A minibinder for a DksA C4-type domain-containing protein from Acidithiobacillus

The surface covered by this binder was a patch of loops and adjoining helices on a DksA C4-type domain-containing protein from Acidithiobacillus. Aromatic and aliphatic side chains lay there among amides and several acidic residues. The binder, a helical protein of 94 residues, met the patch with its second and third helices. All structures and outcomes described here were computed from a structural model and, although plausible, have not been checked by experiment.

The target sequence, which may be one domain of the protein: MKLAKTQRAFTESMRSKYPNLFPEPENEDYAINRYGIEVYQGWFPIVEHMIDQIAAYAEHHEIDDFLRITQIKTDYCLLRCNTTLQNDELNQIINAHNEQATHTCEQCGNPGEIRVERRWKTVLCDMCNSKK

The starting binder: SNNLSVPQKIAILKGVVKEASDLIAKIEREKELSNADANWIDLVKQLLQILLNTISKVETGVLTDEPKIKATLGRYSREVRRFIKRLKKILASN

Predicted structure:
């Protein structure tokens, strides 16, 4: 198994893994189609696991023909995920992965913390923070 | 069936959407729902609105690919019938 190295490669990997979980690529009204998955590589494993749980939830409730992920992005120090259907259980999945993300370096995936001294809040480990 | 016209498939889908909506309204009037059932019904309500929007796009000419439209409408009707089965089980429970 090869780890994806870019946002584009990671996005393609997720579309291949779950072809029905994303909107038709022709519909560029959705950010997921226009921009792909907008996180840095340190969060790819968190995002993949979140997508896995959303897919499993959709299959369990037999709504996988209707549930689509329309946006995944870093919003400052937070992981955001938008879907076509929403409820408390889906929000709980998303929020749990956002909580994990706030303790994970966006760049390398090692433990990190929210850095408030930058123009935009980010989540970085000490090493990645010192290089910026 | 695949022999049905687009207007016929729309009529079928509208019928099953109305049946599901009526069941949901009855459940919400008469039942105390578990958290799981309430969350699932919330998803079904949103899904039914998506289906109605799709029908409107077909009827107003926004969607025009007839073989894709027929396949989509047929699949949607089959899915809503499965939801109706589960809604009936919820209504029948204590």
């Amino acid at each position: 198994m090869k780890l994806a190295k870019t946002q584009r490669a990671f996005t393609e990997s997720m579309r291949s893994k779950y072809p029905n979980l994303f909107p038709e690529p022709e519909n560029e009204d959705y950010a997921i189609n226009r921009y792909g998955i907008e996180v840095y590589q340190g969060w790819f494993p968190i995002v993949e696991h979140m997508i896995d749980q959303i897919a499993a939830y959709a299959e369990h409730h037999e709504i996988d023909d209707f549930l689509r992920i329309t946006q995944i992005k870093t919003d400052y120090c937070l992981l955001r995920c938008n879907t076509t259907l929403q409820n408390d259980e889906l929000n709980q999945i998303i929020n749990a992965h956002n909580e994990q993300a706030t303790h994970t370096c966006e760049q390398c995936g090692n433990p990190g913390e929210i850095r408030v001294e930058r123009r935009w809040k980010t989540v970085l480990c000490d090493m990645c923070n010192s290089k910026k | 069936s695949n022999n049905l016209s687009v207007p016929q498939k729309i009529a079928i889908l509208k019928g099953v959407v109305k049946e599901a909506s009526d069941l949901i309204a009855k459940i919400e009037r008469e039942k105390e729902l578990s958290n799981a059932d309430a969350n699932w019904i919330d998803l079904v309500k949103q899904l039914l609105q998506i289906l109605l929007n799709t029908i409107s796009k077909v009827e107003t000419g926004v969607l025009t690919d007839e073989p894709k439209i027929k396949a989509t409408l047929g699949r949607y009707s089959r899915e809503v019938r499965r939801f109706i089965k589960r809604l009936k089980k919820i209504l029948a429970s204590n």

In the starting design, binder helix 2 ran past the target's Tyr57, His61 and the stretch from Leu85 to Glu89, while helix 3 faced the target loop carrying Glu62, Ile63 and Asp65. Both helices touched Phe66 of that loop. Each mutant was made from the running best, initially this design, and compared with it.

Trp40→Met, in binder helix 2, was strongly disfavored by the calculation. The tryptophan had rested against the target's His61, and with methionine the model could no longer place the binder reliably. A thin, flexible side chain was probably a poor substitute for the broad indole ring.

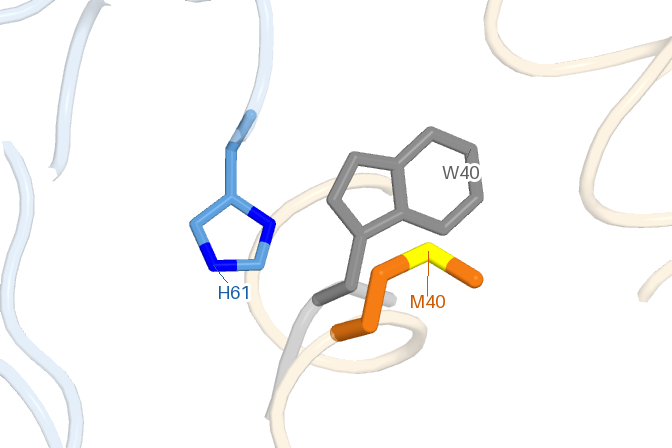
Binder mutation Trp40→Met beside target His61, with the old side chain in gray, the new one in orange and the target in blue. Dashes in these pictures mark polar contacts in a single prediction; the discussion ignores those that don't recur across predictions.

With Leu43→Asn, one turn along the same helix, predicted affinity decreased sharply. The leucine had nestled among the target's Tyr57, Leu85 and Asn87, and the mutant had no dependable bound position. Asparagine is close to leucine in size, which suggests that a polar amide was unwelcome in this largely hydrophobic spot.

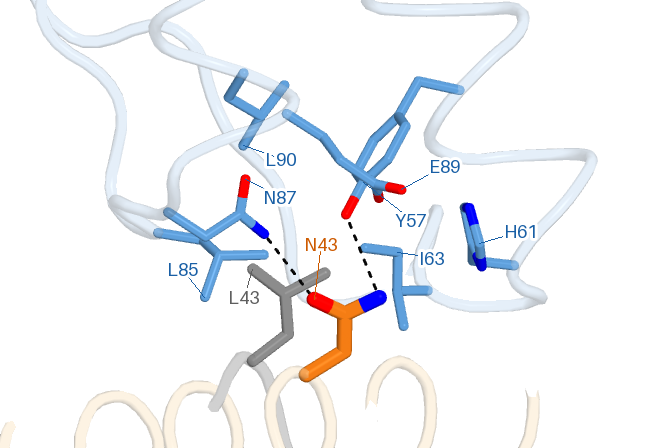
Binder mutation Leu43→Asn among target residues including Tyr57, Ile63, Leu85 and Asn87.

Ala36→Arg, also in helix 2, left predicted binding about the same. The alanine had only grazed the target's Glu89, and the arginine reached His60 and His61 as well without engaging any of them firmly. Elsewhere, binder Leu43 gained contact with target Ile63, while binder Arg75 lost its salt bridge to target Asp65. The position appeared peripheral, and the mutation was not kept.

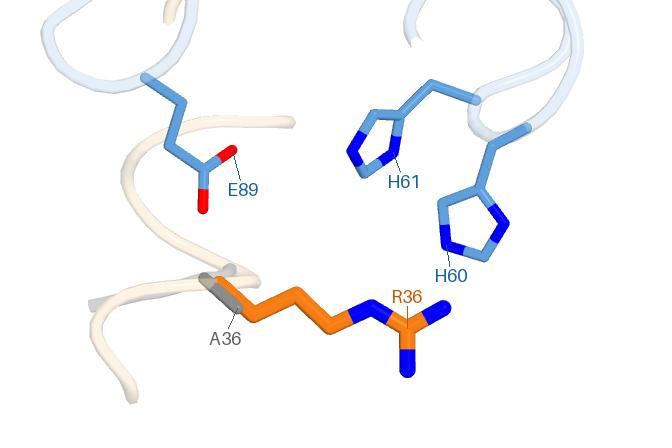
Binder mutation Ala36→Arg near target His60, His61 and Glu89.

Gln46→Phe in helix 2 made the modelled interface deteriorate severely. The glutamine had lain against the target's Leu85 and formed a hydrogen bond to the backbone of Gln86. A phenyl ring adds bulk and cannot make that bond, and either could explain why no convincing complex emerged.

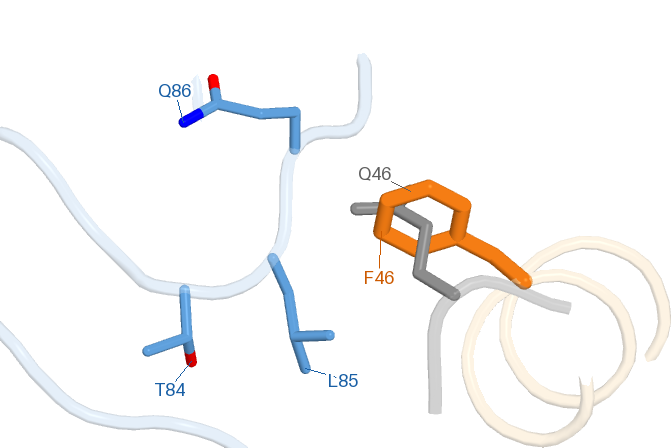
Binder mutation Gln46→Phe beside target Thr84, Leu85 and Gln86.

Leu43→Gly was predicted to diminish binding greatly, and the binder's placement became uncertain. Glycine left nothing to fill the space by the target's Tyr57, Leu85 and Asn87, and it also tends to loosen helices. Together with the asparagine result, this pointed to a need for nonpolar bulk here.

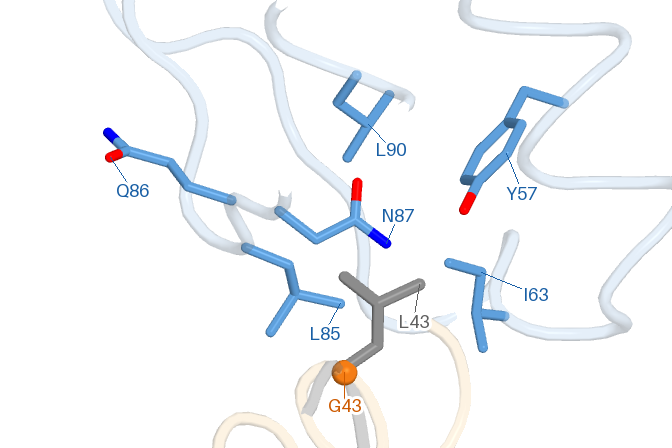
Binder mutation Leu43→Gly, laid onto the earlier design's pose, with target residues including Tyr57, Leu85 and Asn87.

The calculation disfavored Leu51→Lys, farther along helix 2. The leucine had been one of the binder side chains gathered around the target's Phe66, and the mutant could not be docked with confidence. A charged group probably sat poorly in that hydrophobic cluster.

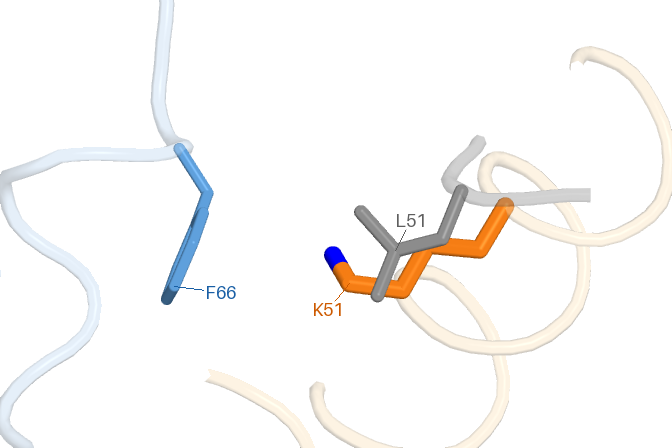
Binder mutation Leu51→Lys next to target Phe66.

Asn39→Gln, in helix 2, increased predicted affinity. The asparagine had touched the target's Glu89 and made a hydrogen bond through its own backbone to Asn87. Glutamine preserved both interactions, settled against target Asn87 and Asp88, and formed hydrogen bonds to the backbone and side chain of Asp88. Its extra methylene apparently brought the amide within reach of new partners. This mutant became the running best.

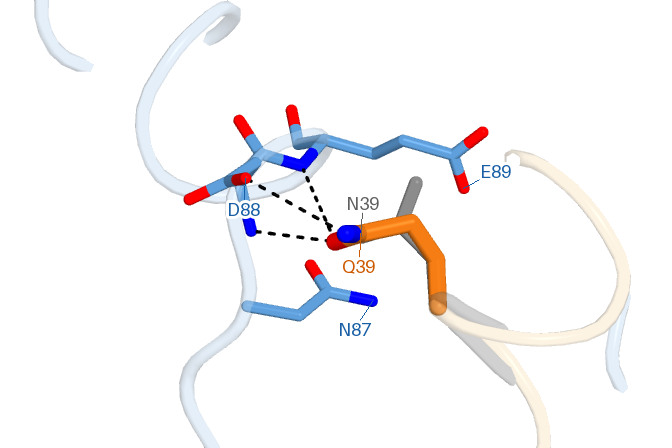
Binder mutation Asn39→Gln alongside target Asn87, Asp88 and Glu89.

On that background, Leu51→Ala caused a large decrease in predicted affinity. The model gave no trustworthy arrangement of the two chains, but a methyl group was presumably too short to reach the target's Phe66 as leucine had.

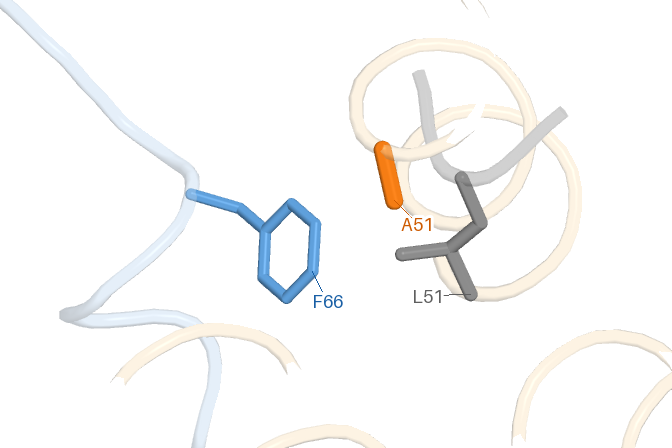
Binder mutation Leu51→Ala next to target Phe66.

Arg82→Lys, in binder helix 3, was neither clearly favored nor disfavored. The arginine had formed a salt bridge with the target's Glu62, whereas the lysine only brushed that residue. This particular bridge therefore seemed dispensable, at least while a long, positive side chain remained near the acidic loop. The running best retained arginine.

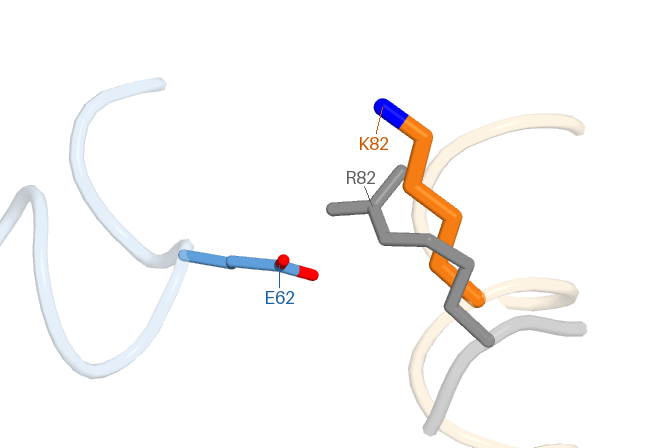
Binder mutation Arg82→Lys near target Glu62.

After Leu47→Tyr in helix 2, the modelled interface deteriorated badly. The leucine had been in contact with the target's Phe66, and the tyrosine mutant found no well-defined way to bind. Although aromatic rings often pair well, there may have been too little room here for a larger, rigid side chain with a polar tip.

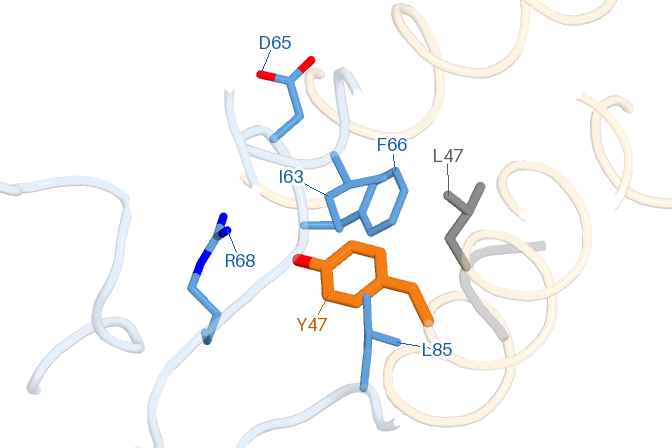
Binder mutation Leu47→Tyr with target residues including Ile63, Phe66 and Leu85.

Arg82→Asn was heavily disfavored. The side chain that had paired with the target's Glu62 became short and neutral, and the predicted complex was no longer reliable. Since lysine had been tolerated without a salt bridge, the loss of positive charge or length was the likelier cause, perhaps compounded by asparagine's weak preference for helices.

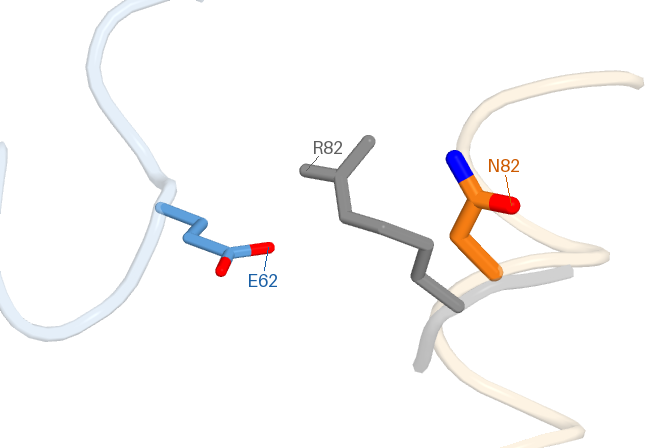
Binder mutation Arg82→Asn near target Glu62.

Leu43→Ile lowered predicted affinity by a wide margin. In the running best, the leucine fitted among the target's Tyr57, Ile63, Leu85 and Asn87, but its isomer left the docking unresolved. Isoleucine is just as large and similarly hydrophobic, yet branches closer to the backbone, so the site appeared to select for shape as well.

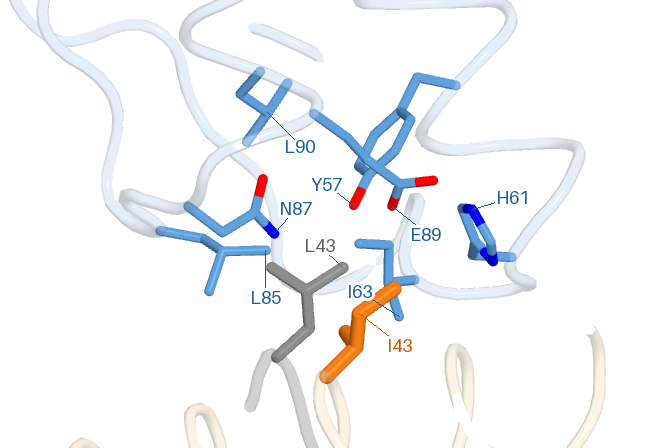
Binder mutation Leu43→Ile among target residues including Tyr57, Ile63, Leu85 and Asn87.

Gln39→Met was predicted to diminish binding sharply, and it yielded no credible bound structure. Methionine has roughly the reach of glutamine but lacks the amide that had bonded to the target's Asp88. The earlier gain at this position thus seemed to require length and hydrogen bonding together.

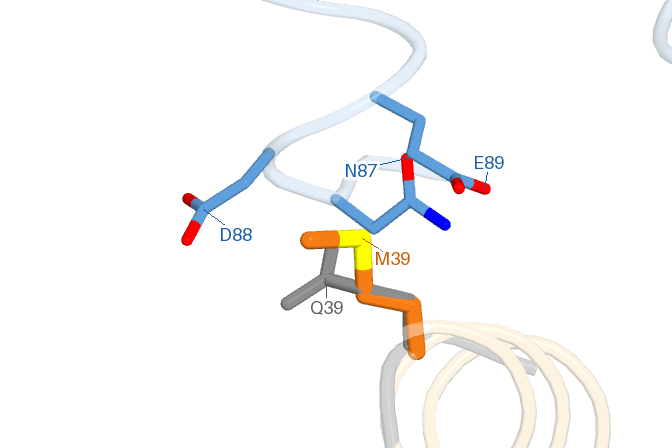
Binder mutation Gln39→Met alongside target Asn87, Asp88 and Glu89.

With Glu79→Ser in helix 3, the modelled interface improved. The glutamate had pressed against the target's Asp65 and Phe66, placing its negative charge close to that of the aspartate. Serine stayed in touch with Phe66 and made a hydrogen bond to Asp65, plausibly turning a repulsion into an attraction. The mutation joined Gln39 in the running best.

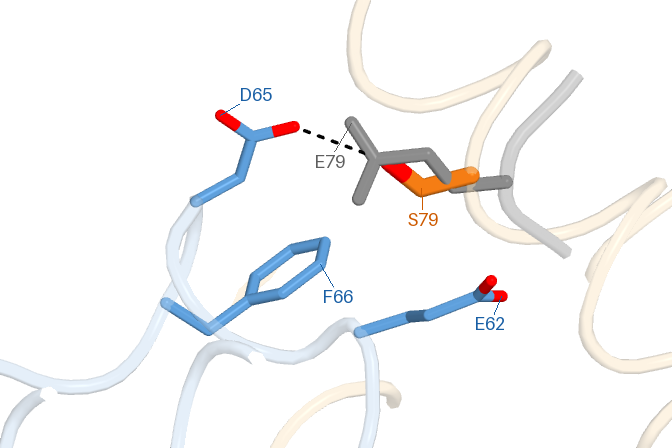
Binder mutation Glu79→Ser facing target Glu62, Asp65 and Phe66.

Leu51→Ala, now tried with Ser79 present, was again strongly disfavored. Shortening the side chain that had reached the target's Phe66 once more left the binder's position in doubt. The improvement on helix 3 evidently did not make this leucine expendable.

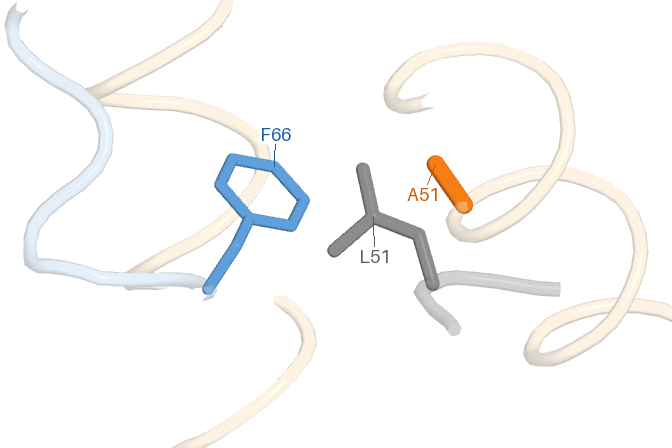
Binder mutation Leu51→Ala in the Ser79 background, with target Phe66.

Trp40→Thr brought a steep decrease in predicted affinity. Threonine made no consistent contact with the target where tryptophan had covered His61. The neighboring binder residue Gln39 also lost its close fit against target Asn87 and Asp88, along with its hydrogen bond to the Asp88 backbone. A new salt bridge from binder Arg82 to target Asp65 did not compensate. As with methionine, the missing ring was the likely problem, and it may also have steadied this part of helix 2 against the target.

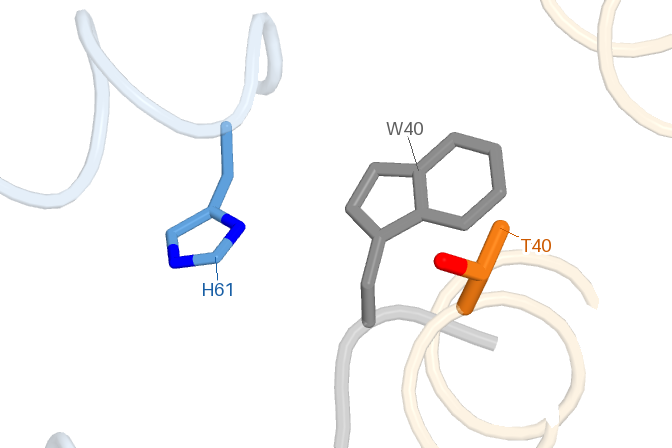
Binder mutation Trp40→Thr beside target His61.

The calculation strongly disfavored Gln46→His and could not settle on a binding mode for it. Histidine can form hydrogen bonds, but its ring probably could not both lie along the target's Leu85 and reach the Gln86 backbone. Given the phenylalanine result as well, the position seemed to suit glutamine's flexible chain and terminal amide.

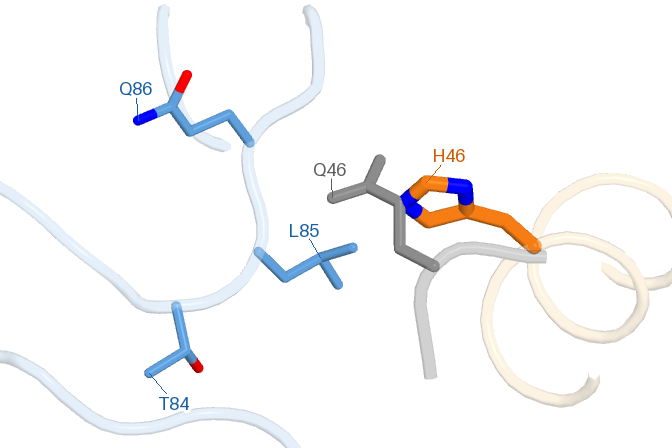
Binder mutation Gln46→His beside target Thr84, Leu85 and Gln86.

Leu47→Ala was predicted to boost binding greatly. Alanine still touched the target's Phe66, and new contacts appeared along helix 2: binder Trp40 formed a hydrogen bond to the backbone of target His61, binder Leu43 met target Ile63, and binder Ile50 reached Phe66. Binder Phe83 gave up a contact with target Glu62. The smaller side chain may have let the helix seat more closely, which would also fit the poor result with tyrosine. This mutation was kept.

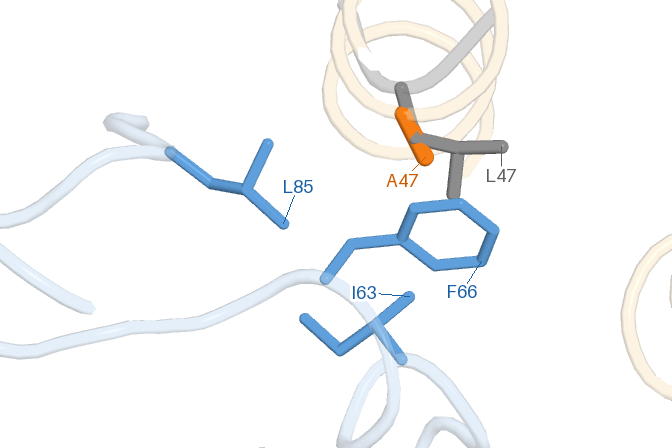
Binder mutation Leu47→Ala with target Ile63, Phe66 and Leu85.

The best design overall combined Asn39→Gln, Leu47→Ala and Glu79→Ser. The calculation favored it far above the starting design and modelled its interface with confidence.

Its sequence: SNNLSVPQKIAILKGVVKEASDLIAKIEREKELSNADAQWIDLVKQALQILLNTISKVETGVLTDEPKIKATLGRYSRSVRRFIKRLKKILASN

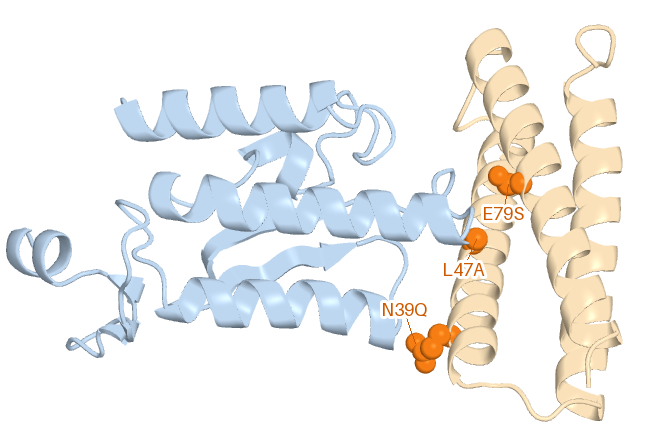
The whole final complex, with the target in pale blue, the binder in pale orange and the side chains that differ from the start as orange spheres.

The predictions favored a binder that surrounded the target's Phe66 with hydrophobic side chains of well-matched size. In the final model these were Ala47, Ile50, Leu51, Tyr76 and Phe83, of which only positions 47 and 51 were varied. Position 47 did best with a small residue, whereas position 51 preferred leucine to a shorter or charged one. Nearer the start of helix 2, the calculation favored leucine at 43, by target Tyr57 and Ile63, and tryptophan at 40, against target His61.

Around that core, the predictions favored glutamine at binder positions 39 and 46, for hydrogen bonds to target Asp88 and the Gln86 backbone respectively. Facing the acidic loop, they preferred a small, neutral hydrogen-bonding residue at 79 and a long, positive one at 82, where the final arginine lay against target Glu62 and formed a salt bridge with Asp65. They argued against bulk at 47, a smaller side chain at 40, rings at 46, loss of the amide at 39, and glycine, a polar residue or a β-branched one at 43. On helix 3, the choices to avoid were a short, neutral residue at 82 and a negative charge beside the target's Asp65.